# An Antibody Fv Against an ANTAR Domain-Containing Protein

The binder covered several helices and adjoining loops of an ANTAR domain-containing protein from Pseudomonadota. This surface combined charged side chains, nonpolar patches and exposed backbone. All structures and outcomes here were computed, so experiments might show different effects on binding.

Target: MEDAAMNLQRTIEIARTAARMGGPGPLSTGEALTAALVLNRHDWLAEMGYTIAQALDRIDSDTAQHLRDAERVLRLEVP

Starting design: VH: QVQLVQSGAEVKKPGSSVKVSCKASGGTFSVREFHWVRQAPGQGLEWIGRIIPDRDVKNYNQKFKGRATITADKSTSTAYMELSSLRSEDTAVYYCARVKEEGGPNFLYWGQGTLVTVSS VL: QIQLTQSPSSLSASVGDRVTITCSASSSVSFLYWYQQKPGKAPKAWIYYTSNLESGVPSRFSGSGSGTDYTLTISSLQPEDFATYYCQQANRFPLTFGGGTKVEIK

Predicted starting complex, target first:
Amino acid sequence: MEDAAMNLQRTIEIARTAARMGGPGPLSTGEALTAALVLNRHDWLAEMGYTIAQALDRIDSDTAQHLRDAERVLRLEVP
Amino acid sequence: QVQLVQSGAEVKKPGSSVKVSCKASGGTFSVREFHWVRQAPGQGLEWIGRIIPDRDVKNYNQKFKGRATITADKSTSTAYMELSSLRSEDTAVYYCARVKEEGGPNFLYWGQGTLVTVSS
Amino acid sequence: QIQLTQSPSSLSASVGDRVTITCSASSSVSFLYWYQQKPGKAPKAWIYYTSNLESGVPSRFSGSGSGTDYTLTISSLQPEDFATYYCQQANRFPLTFGGGTKVEIK
Repeated sequence: MEDAAMNLQRTIEIARTAARMGGPGPLSTGEALTAALVLNRHDWLAEMGYTIAQALDRIDSDTAQHLRDAERVLRLEVP
Repeated sequence: QVQLVQSGAEVKKPGSSVKVSCKASGGTFSVREFHWVRQAPGQGLEWIGRIIPDRDVKNYNQKFKGRATITADKSTSTAYMELSSLRSEDTAVYYCARVKEEGGPNFLYWGQGTLVTVSS
Repeated sequence: QIQLTQSPSSLSASVGDRVTITCSASSSVSFLYWYQQKPGKAPKAWIYYTSNLESGVPSRFSGSGSGTDYTLTISSLQPEDFATYYCQQANRFPLTFGGGTKVEIK
């Protein structure tokens, strides 16, 4: 099983990558949903056809545990 | 468990087209990503494109300049890749692959490969 | 597109040797993926997100790197490690692979 610190770092890097690209780009569906949730991109969720609840249901529960902390980190980096 | 079973080997003439199928079983088909990757004899891996059937999202490697067409049939859980205007350099094993759900576009599940030989 | 250059293209080493394979990207990437392929078989996912081993991958394998420079290391080469290893990026379309590194056992 992955270290909890590695899972948070991975979640941050997925979202950071999407922010830099201005969209999810070649990210997988799970990664794209994770990035949209972390970055509060409701427009990305809508374009992918997901509600917040559906996105939370689709992503790994370990990833979901890190959304709050990842958002906090990226709020300091991305406007 | 997820299994990807591809159609059989094909021998084609230059200028013709080939359509390779990839039938998925186990897991959910329409919400997953399916990719096509080829490997010429003795050479490395080359990405062709992807499809996400649920949203009809497609992305292609521009190297194929519109010759590749990737489709899916949800009712049969089958993805397809068609390559037109075949050349001898298109001789390769064509793989379908499915990404790991949360682990990014790393290809966790692979079909057995379909050898396409283009010769006159 | 992002080009990935693997080095060496091939190598021959003895059982027990430490083996290091490098993958250099033409521009910065966030993560790197590694695959093992044996002759006549489809590739197998080996390492994802730079350093995470896929299920069933022996602990003698490790991955590291950042930016443009990444490595796969086998701490003590075993006979079953004979294969070609490919790196892959997914930072930009098209997805690209390195040219491969063929590892042979002496």

Binder residues are marked VH or VL and numbered sequentially along each chain, not by an antibody scheme.

## 1. VH position 31

Arginine went in place of VH Val31, whose backbone hydrogen-bonded to target Arg58. Carrying it, the binder was predicted to be about as strong as before, and the start remained the working design. The arginine formed a salt bridge with target Asp57, but the pose shifted and VH Glu102 lost target Asp60, perhaps cancelling the gain.

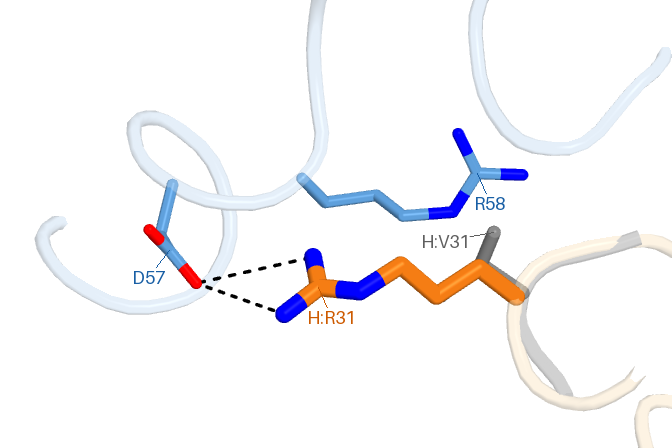
Arginine (orange) in place of VH Val31 (gray), with target Asp57 and Arg58 (blue). Here and below, any dashes link polar atoms that lie close in one sampled model; the text follows the consensus of the predictions, so the two can differ.

## 2. VH positions 32 and 105, VL position 93

This step put tyrosine in place of VH Arg32, near target Arg58; isoleucine in place of VH Pro105, which grazed target Pro26, Ser28 and Glu31; and tyrosine in place of VL Phe93, which rested on target Gly25 and Pro26. With these substitutions, the binder was expected to bind less tightly, and they were dropped. No reliable pose emerged to explain why.

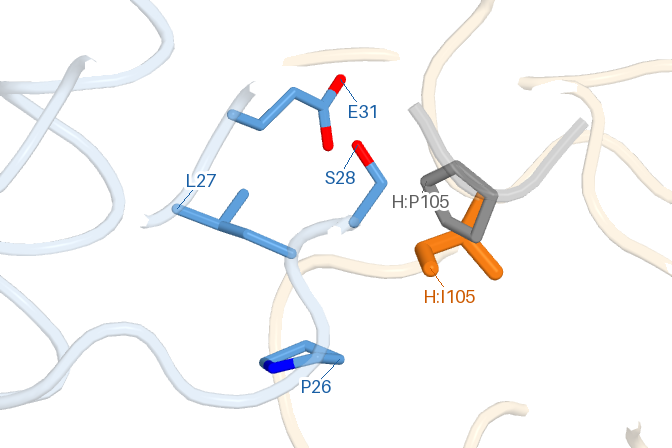
Isoleucine in place of VH Pro105, with target Pro26, Leu27, Ser28 and Glu31.

## 3. VL positions 31, 49 and 90

Serine went in place of VL Phe31, aspartate in place of VL Tyr49, and valine in place of VL Ala90. Both rings had covered target Ile14, the tyrosine also hydrogen-bonding to target Glu31, while the alanine skimmed target Pro26. The combination seemed to hurt predicted binding badly and was discarded. Its pose was uncertain, but removing two rings from the helix and putting an acid near target Glu31 were plausible costs.

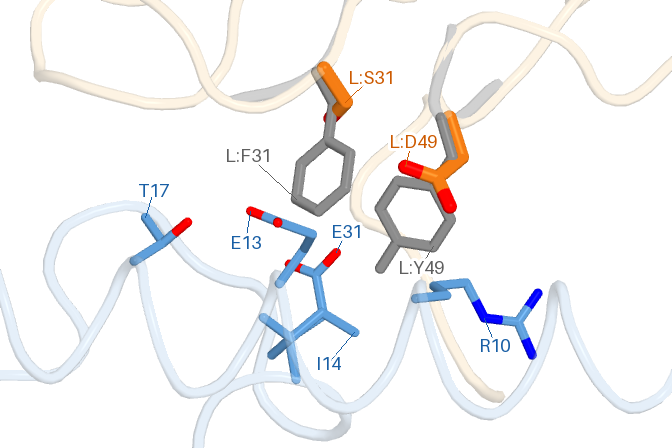
Aspartate in place of VL Tyr49 and serine in place of VL Phe31, with target Arg10, Ile14 and Glu31.

## 4. VL position 93

Tryptophan was tried in place of VL Phe93, over target Gly25 and Pro26. Predicted binding was much like that of the working design, which stood. The larger ring covered the same residues, and hydrogen bonds gained and lost elsewhere may have balanced.

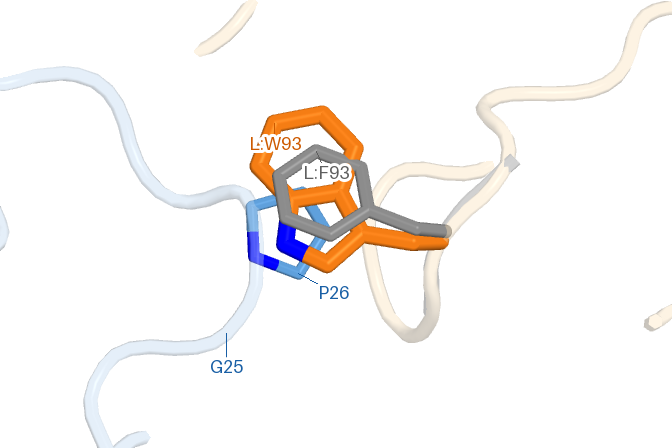
Tryptophan in place of VL Phe93, with target Gly25 and Pro26.

## 5. VH position 105

Serine went in place of VH Pro105, a CDR-H3 residue lightly touching target Pro26, Ser28 and Glu31. Carrying it, the binder was predicted to be stronger and became the working design. The serine only brushed target Glu31, so its contacts explained little. Releasing proline's backbone constraint may have let the loop settle.

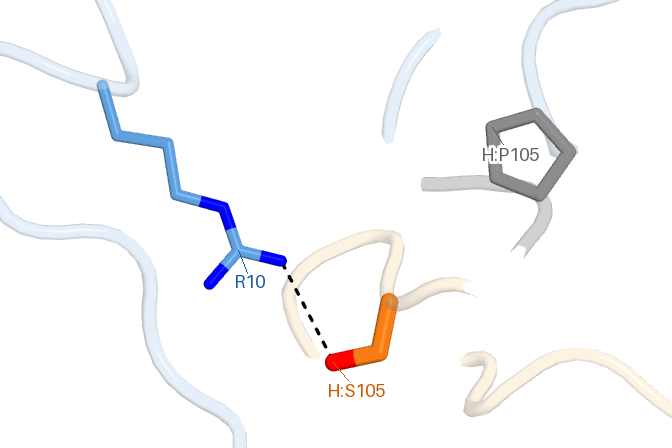
Serine in place of VH Pro105, with target Arg10.

## 6. VH positions 31 and 57, VL position 93

This step combined arginine in place of VH Val31, lysine in place of VH Val57, and tryptophan in place of VL Phe93. Neither valine had a steady contact by then; the phenylalanine lay on target Gly25 and Pro26. With all three, the binder was expected to bind more tightly, and they were carried forward.

The arginine hydrogen-bonded to the backbone of target Asp57 and the lysine to that of target Glu47, while tryptophan kept the ring contacts. Positive charge may have suited these acidic neighborhoods, but no single substitution could be credited: two had been neutral in the starting design, and the lysine was untested alone.

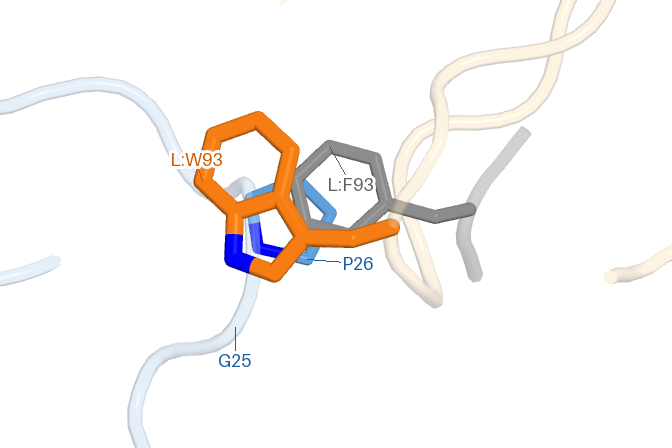
Tryptophan in place of VL Phe93, beside target Gly25 and Pro26.

## 7. VH positions 52, 101 and 104

Threonine went in place of VH Ile52, leucine in place of VH Glu101, and arginine in place of VH Gly104. The glutamate had formed a salt bridge with target Arg58; the others made only glancing contacts. These changes seemed to hurt modelled binding and were dropped. Leucine lay against target Arg58 without pairing its charge, a loss perhaps not repaid by new salt bridges, including the arginine's to target Asp3.

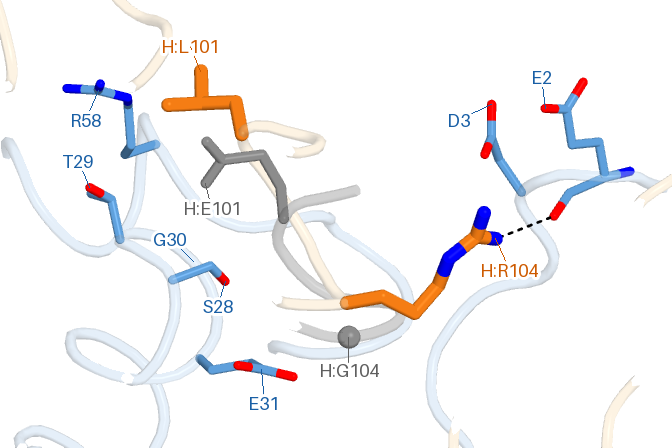
Leucine in place of VH Glu101 and arginine in place of VH Gly104, with target Asp3, Gly30 and Arg58.

## 8. VH position 102

Serine was tried in place of VH Glu102, which nestled among target Met6, Gly30 and Ile59 and hydrogen-bonded to target Thr63 and the Asp60 backbone. Predicted binding was far looser, so glutamate stayed. Serine made only a hydrogen bond to the backbone of target Ala4, probably being too short to reach the old partners.

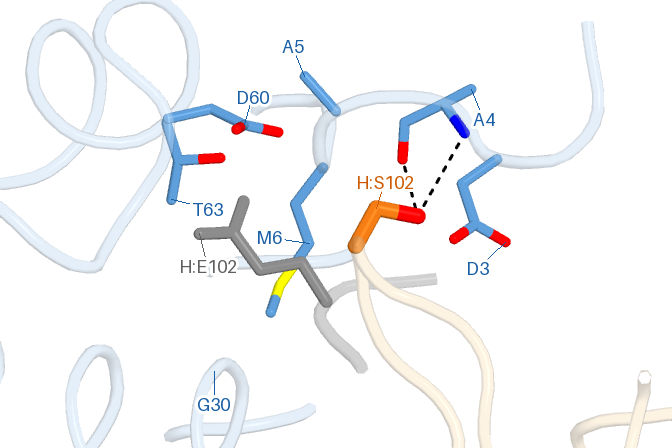
Serine in place of VH Glu102, with target Ala4, Met6, Asp60 and Thr63.

## 9. VL position 93

Leucine went in place of VL Trp93, which spanned target Gly25 and Pro26. Carrying it, the binder was predicted to be much weaker, and tryptophan was retained. Leucine reached only the proline, suggesting that a flat ring better covered the backbone exposed at the glycine.

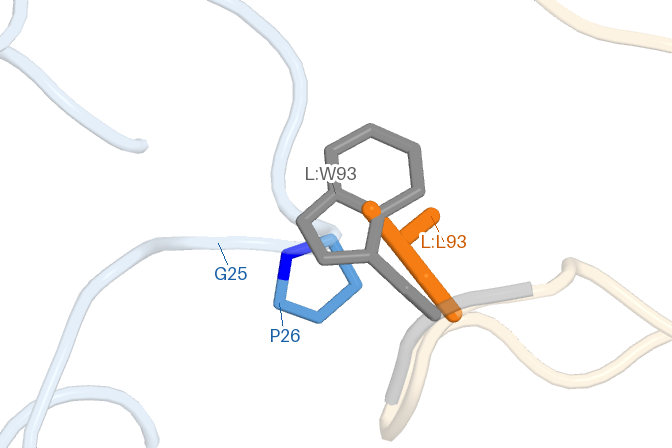
Leucine in place of VL Trp93, with target Gly25 and Pro26.

## 10. VH position 105

Tyrosine went in place of VH Ser105, by then hydrogen-bonded to target Glu31 and the Ser28 backbone. With tyrosine, the binder was expected to bind far less tightly, so serine stayed. The new side chain contacted target Pro26 through Ser28, but serine's bonds vanished, as did salt bridges from VH Arg32 to target Glu2 and Asp3. Its bulk may have disturbed the wider fit.

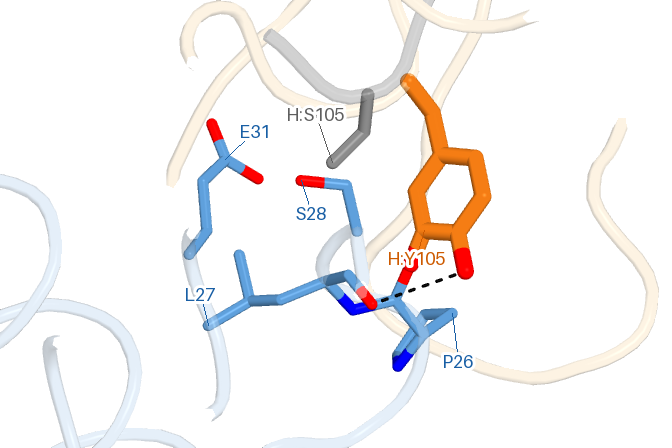
Tyrosine in place of VH Ser105, with target Pro26, Leu27, Ser28 and Glu31.

## 11. VH position 101

Aspartate was tried in place of VH Glu101, which paired with target Arg58, hydrogen-bonded to target Ser28 and Gly30, and touched target Asp3. The change seemed to help predicted binding and joined the working design. The same contacts persisted, now with a like charge close to target Asp3, so they did not explain the gain. Possibly the shorter side chain gave up less freedom on binding.

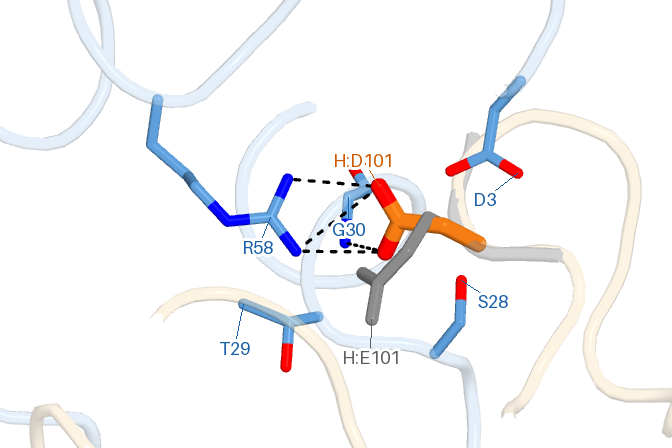
Aspartate in place of VH Glu101, with target Asp3, Ser28, Gly30 and Arg58.

## 12. VH position 33

Serine went in place of VH Glu33, which lay against target Ser28 and hydrogen-bonded to both backbone and side chain of target Thr29. Computed binding was far looser, and the substitution was discarded. No dependable pose resulted, but serine presumably lacked the reach and carboxylate for those bonds.

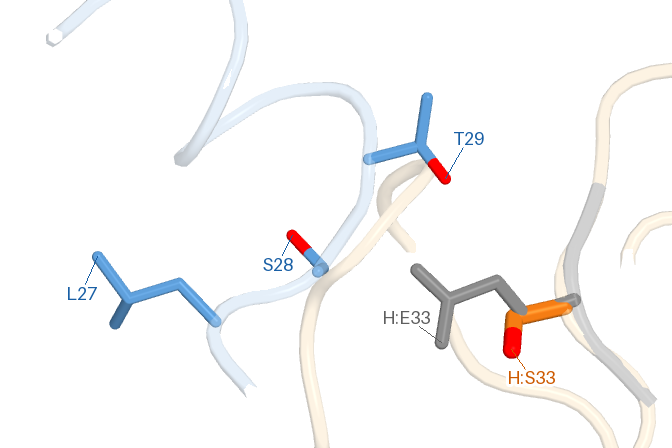
Serine in place of VH Glu33, with target Leu27, Ser28 and Thr29.

## 13. VH positions 26, 32 and 50

This step put histidine in place of VH Gly26 and lysine in place of both VH Arg32 and VH Arg50. VH Arg32 had paired with target Glu2 and Asp3; the others scarcely met the target. Carrying all three, the binder was predicted to be about as strong, and the working design stood. VH Lys32 kept the bridge to target Asp3, which perhaps sufficed, while the other two made no steady contact.

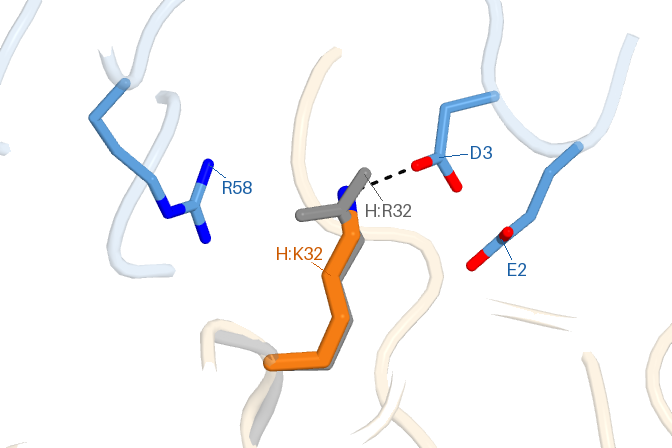
Lysine in place of VH Arg32, with target Glu2, Asp3 and Arg58.

## 14. VL position 93

Glutamine went in place of VL Trp93, over target Gly25 and Pro26. With it, the binder was expected to bind less tightly, so tryptophan remained. Like leucine, glutamine touched only the proline, again suggesting the value of a ring.

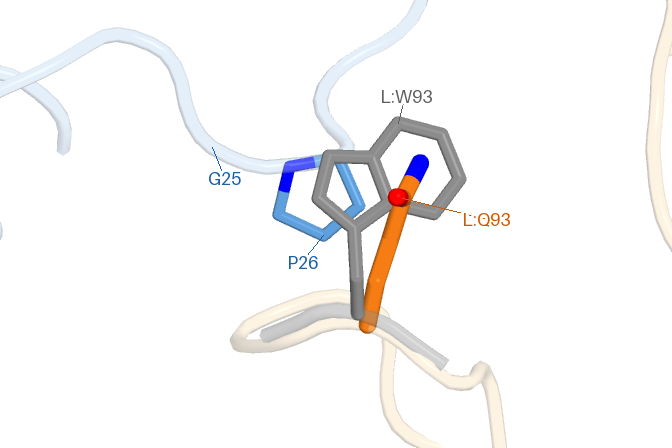
Glutamine in place of VL Trp93, with target Gly25 and Pro26.

## 15. VH position 105, VL positions 91 and 93

Arginine went in place of VH Ser105, bonded to target Ser28 and Glu31; glycine in place of VL Asn91, against target Met21; and phenylalanine in place of VL Trp93, over target Gly25 and Pro26. The combination seemed to hurt predicted binding greatly and was dropped. Arginine lay on target Pro26 and Leu27 without serine's hydrogen bonds, glycine hardly reached target Met21, and phenylalanine lost target Gly25. Any of these could have contributed.

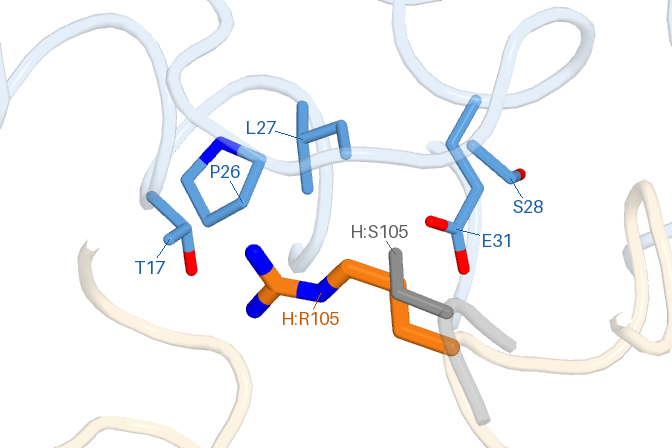
Arginine in place of VH Ser105, with target Pro26, Leu27, Ser28 and Glu31.

## What the predictions favored

The best design came from step 11 and was predicted to bind far better than the start. It carried VH Arg31, Lys57, Asp101 and Ser105, with VL Trp93.

Final design: VH: QVQLVQSGAEVKKPGSSVKVSCKASGGTFSRREFHWVRQAPGQGLEWIGRIIPDRDKKNYNQKFKGRATITADKSTSTAYMELSSLRSEDTAVYYCARVKDEGGSNFLYWGQGTLVTVSS VL: QIQLTQSPSSLSASVGDRVTITCSASSSVSFLYWYQQKPGKAPKAWIYYTSNLESGVPSRFSGSGSGTDYTLTISSLQPEDFATYYCQQANRWPLTFGGGTKVEIK

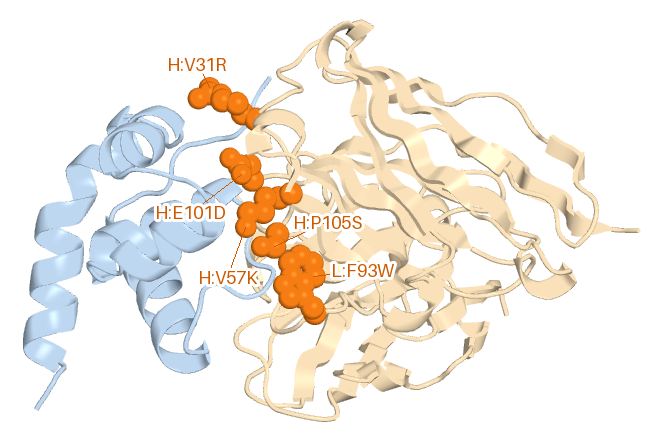
The final complex, with the target pale blue, the binder pale orange and substituted side chains as orange spheres.

The predictions favored three acids: VH Glu33 at target Thr29, VH Asp101 at target Arg58, and VH Glu102 reaching target Asp60 and Thr63. Around them, basic side chains met the target's acids, VH Arg31 at target Asp57 and VH Arg32 and Arg98 at target Glu2 and Asp3. VH position 105 did best with small, polar serine. VL position 93 suited tryptophan or phenylalanine over target Gly25 and Pro26, and the rings of VL Phe31 and Tyr49 appeared worth keeping against target Ile14, although they were never changed singly.

The predictions argued against shortening VH Glu33 or Glu102 to serine, putting bulk at VH position 105, or removing the ring at VL position 93.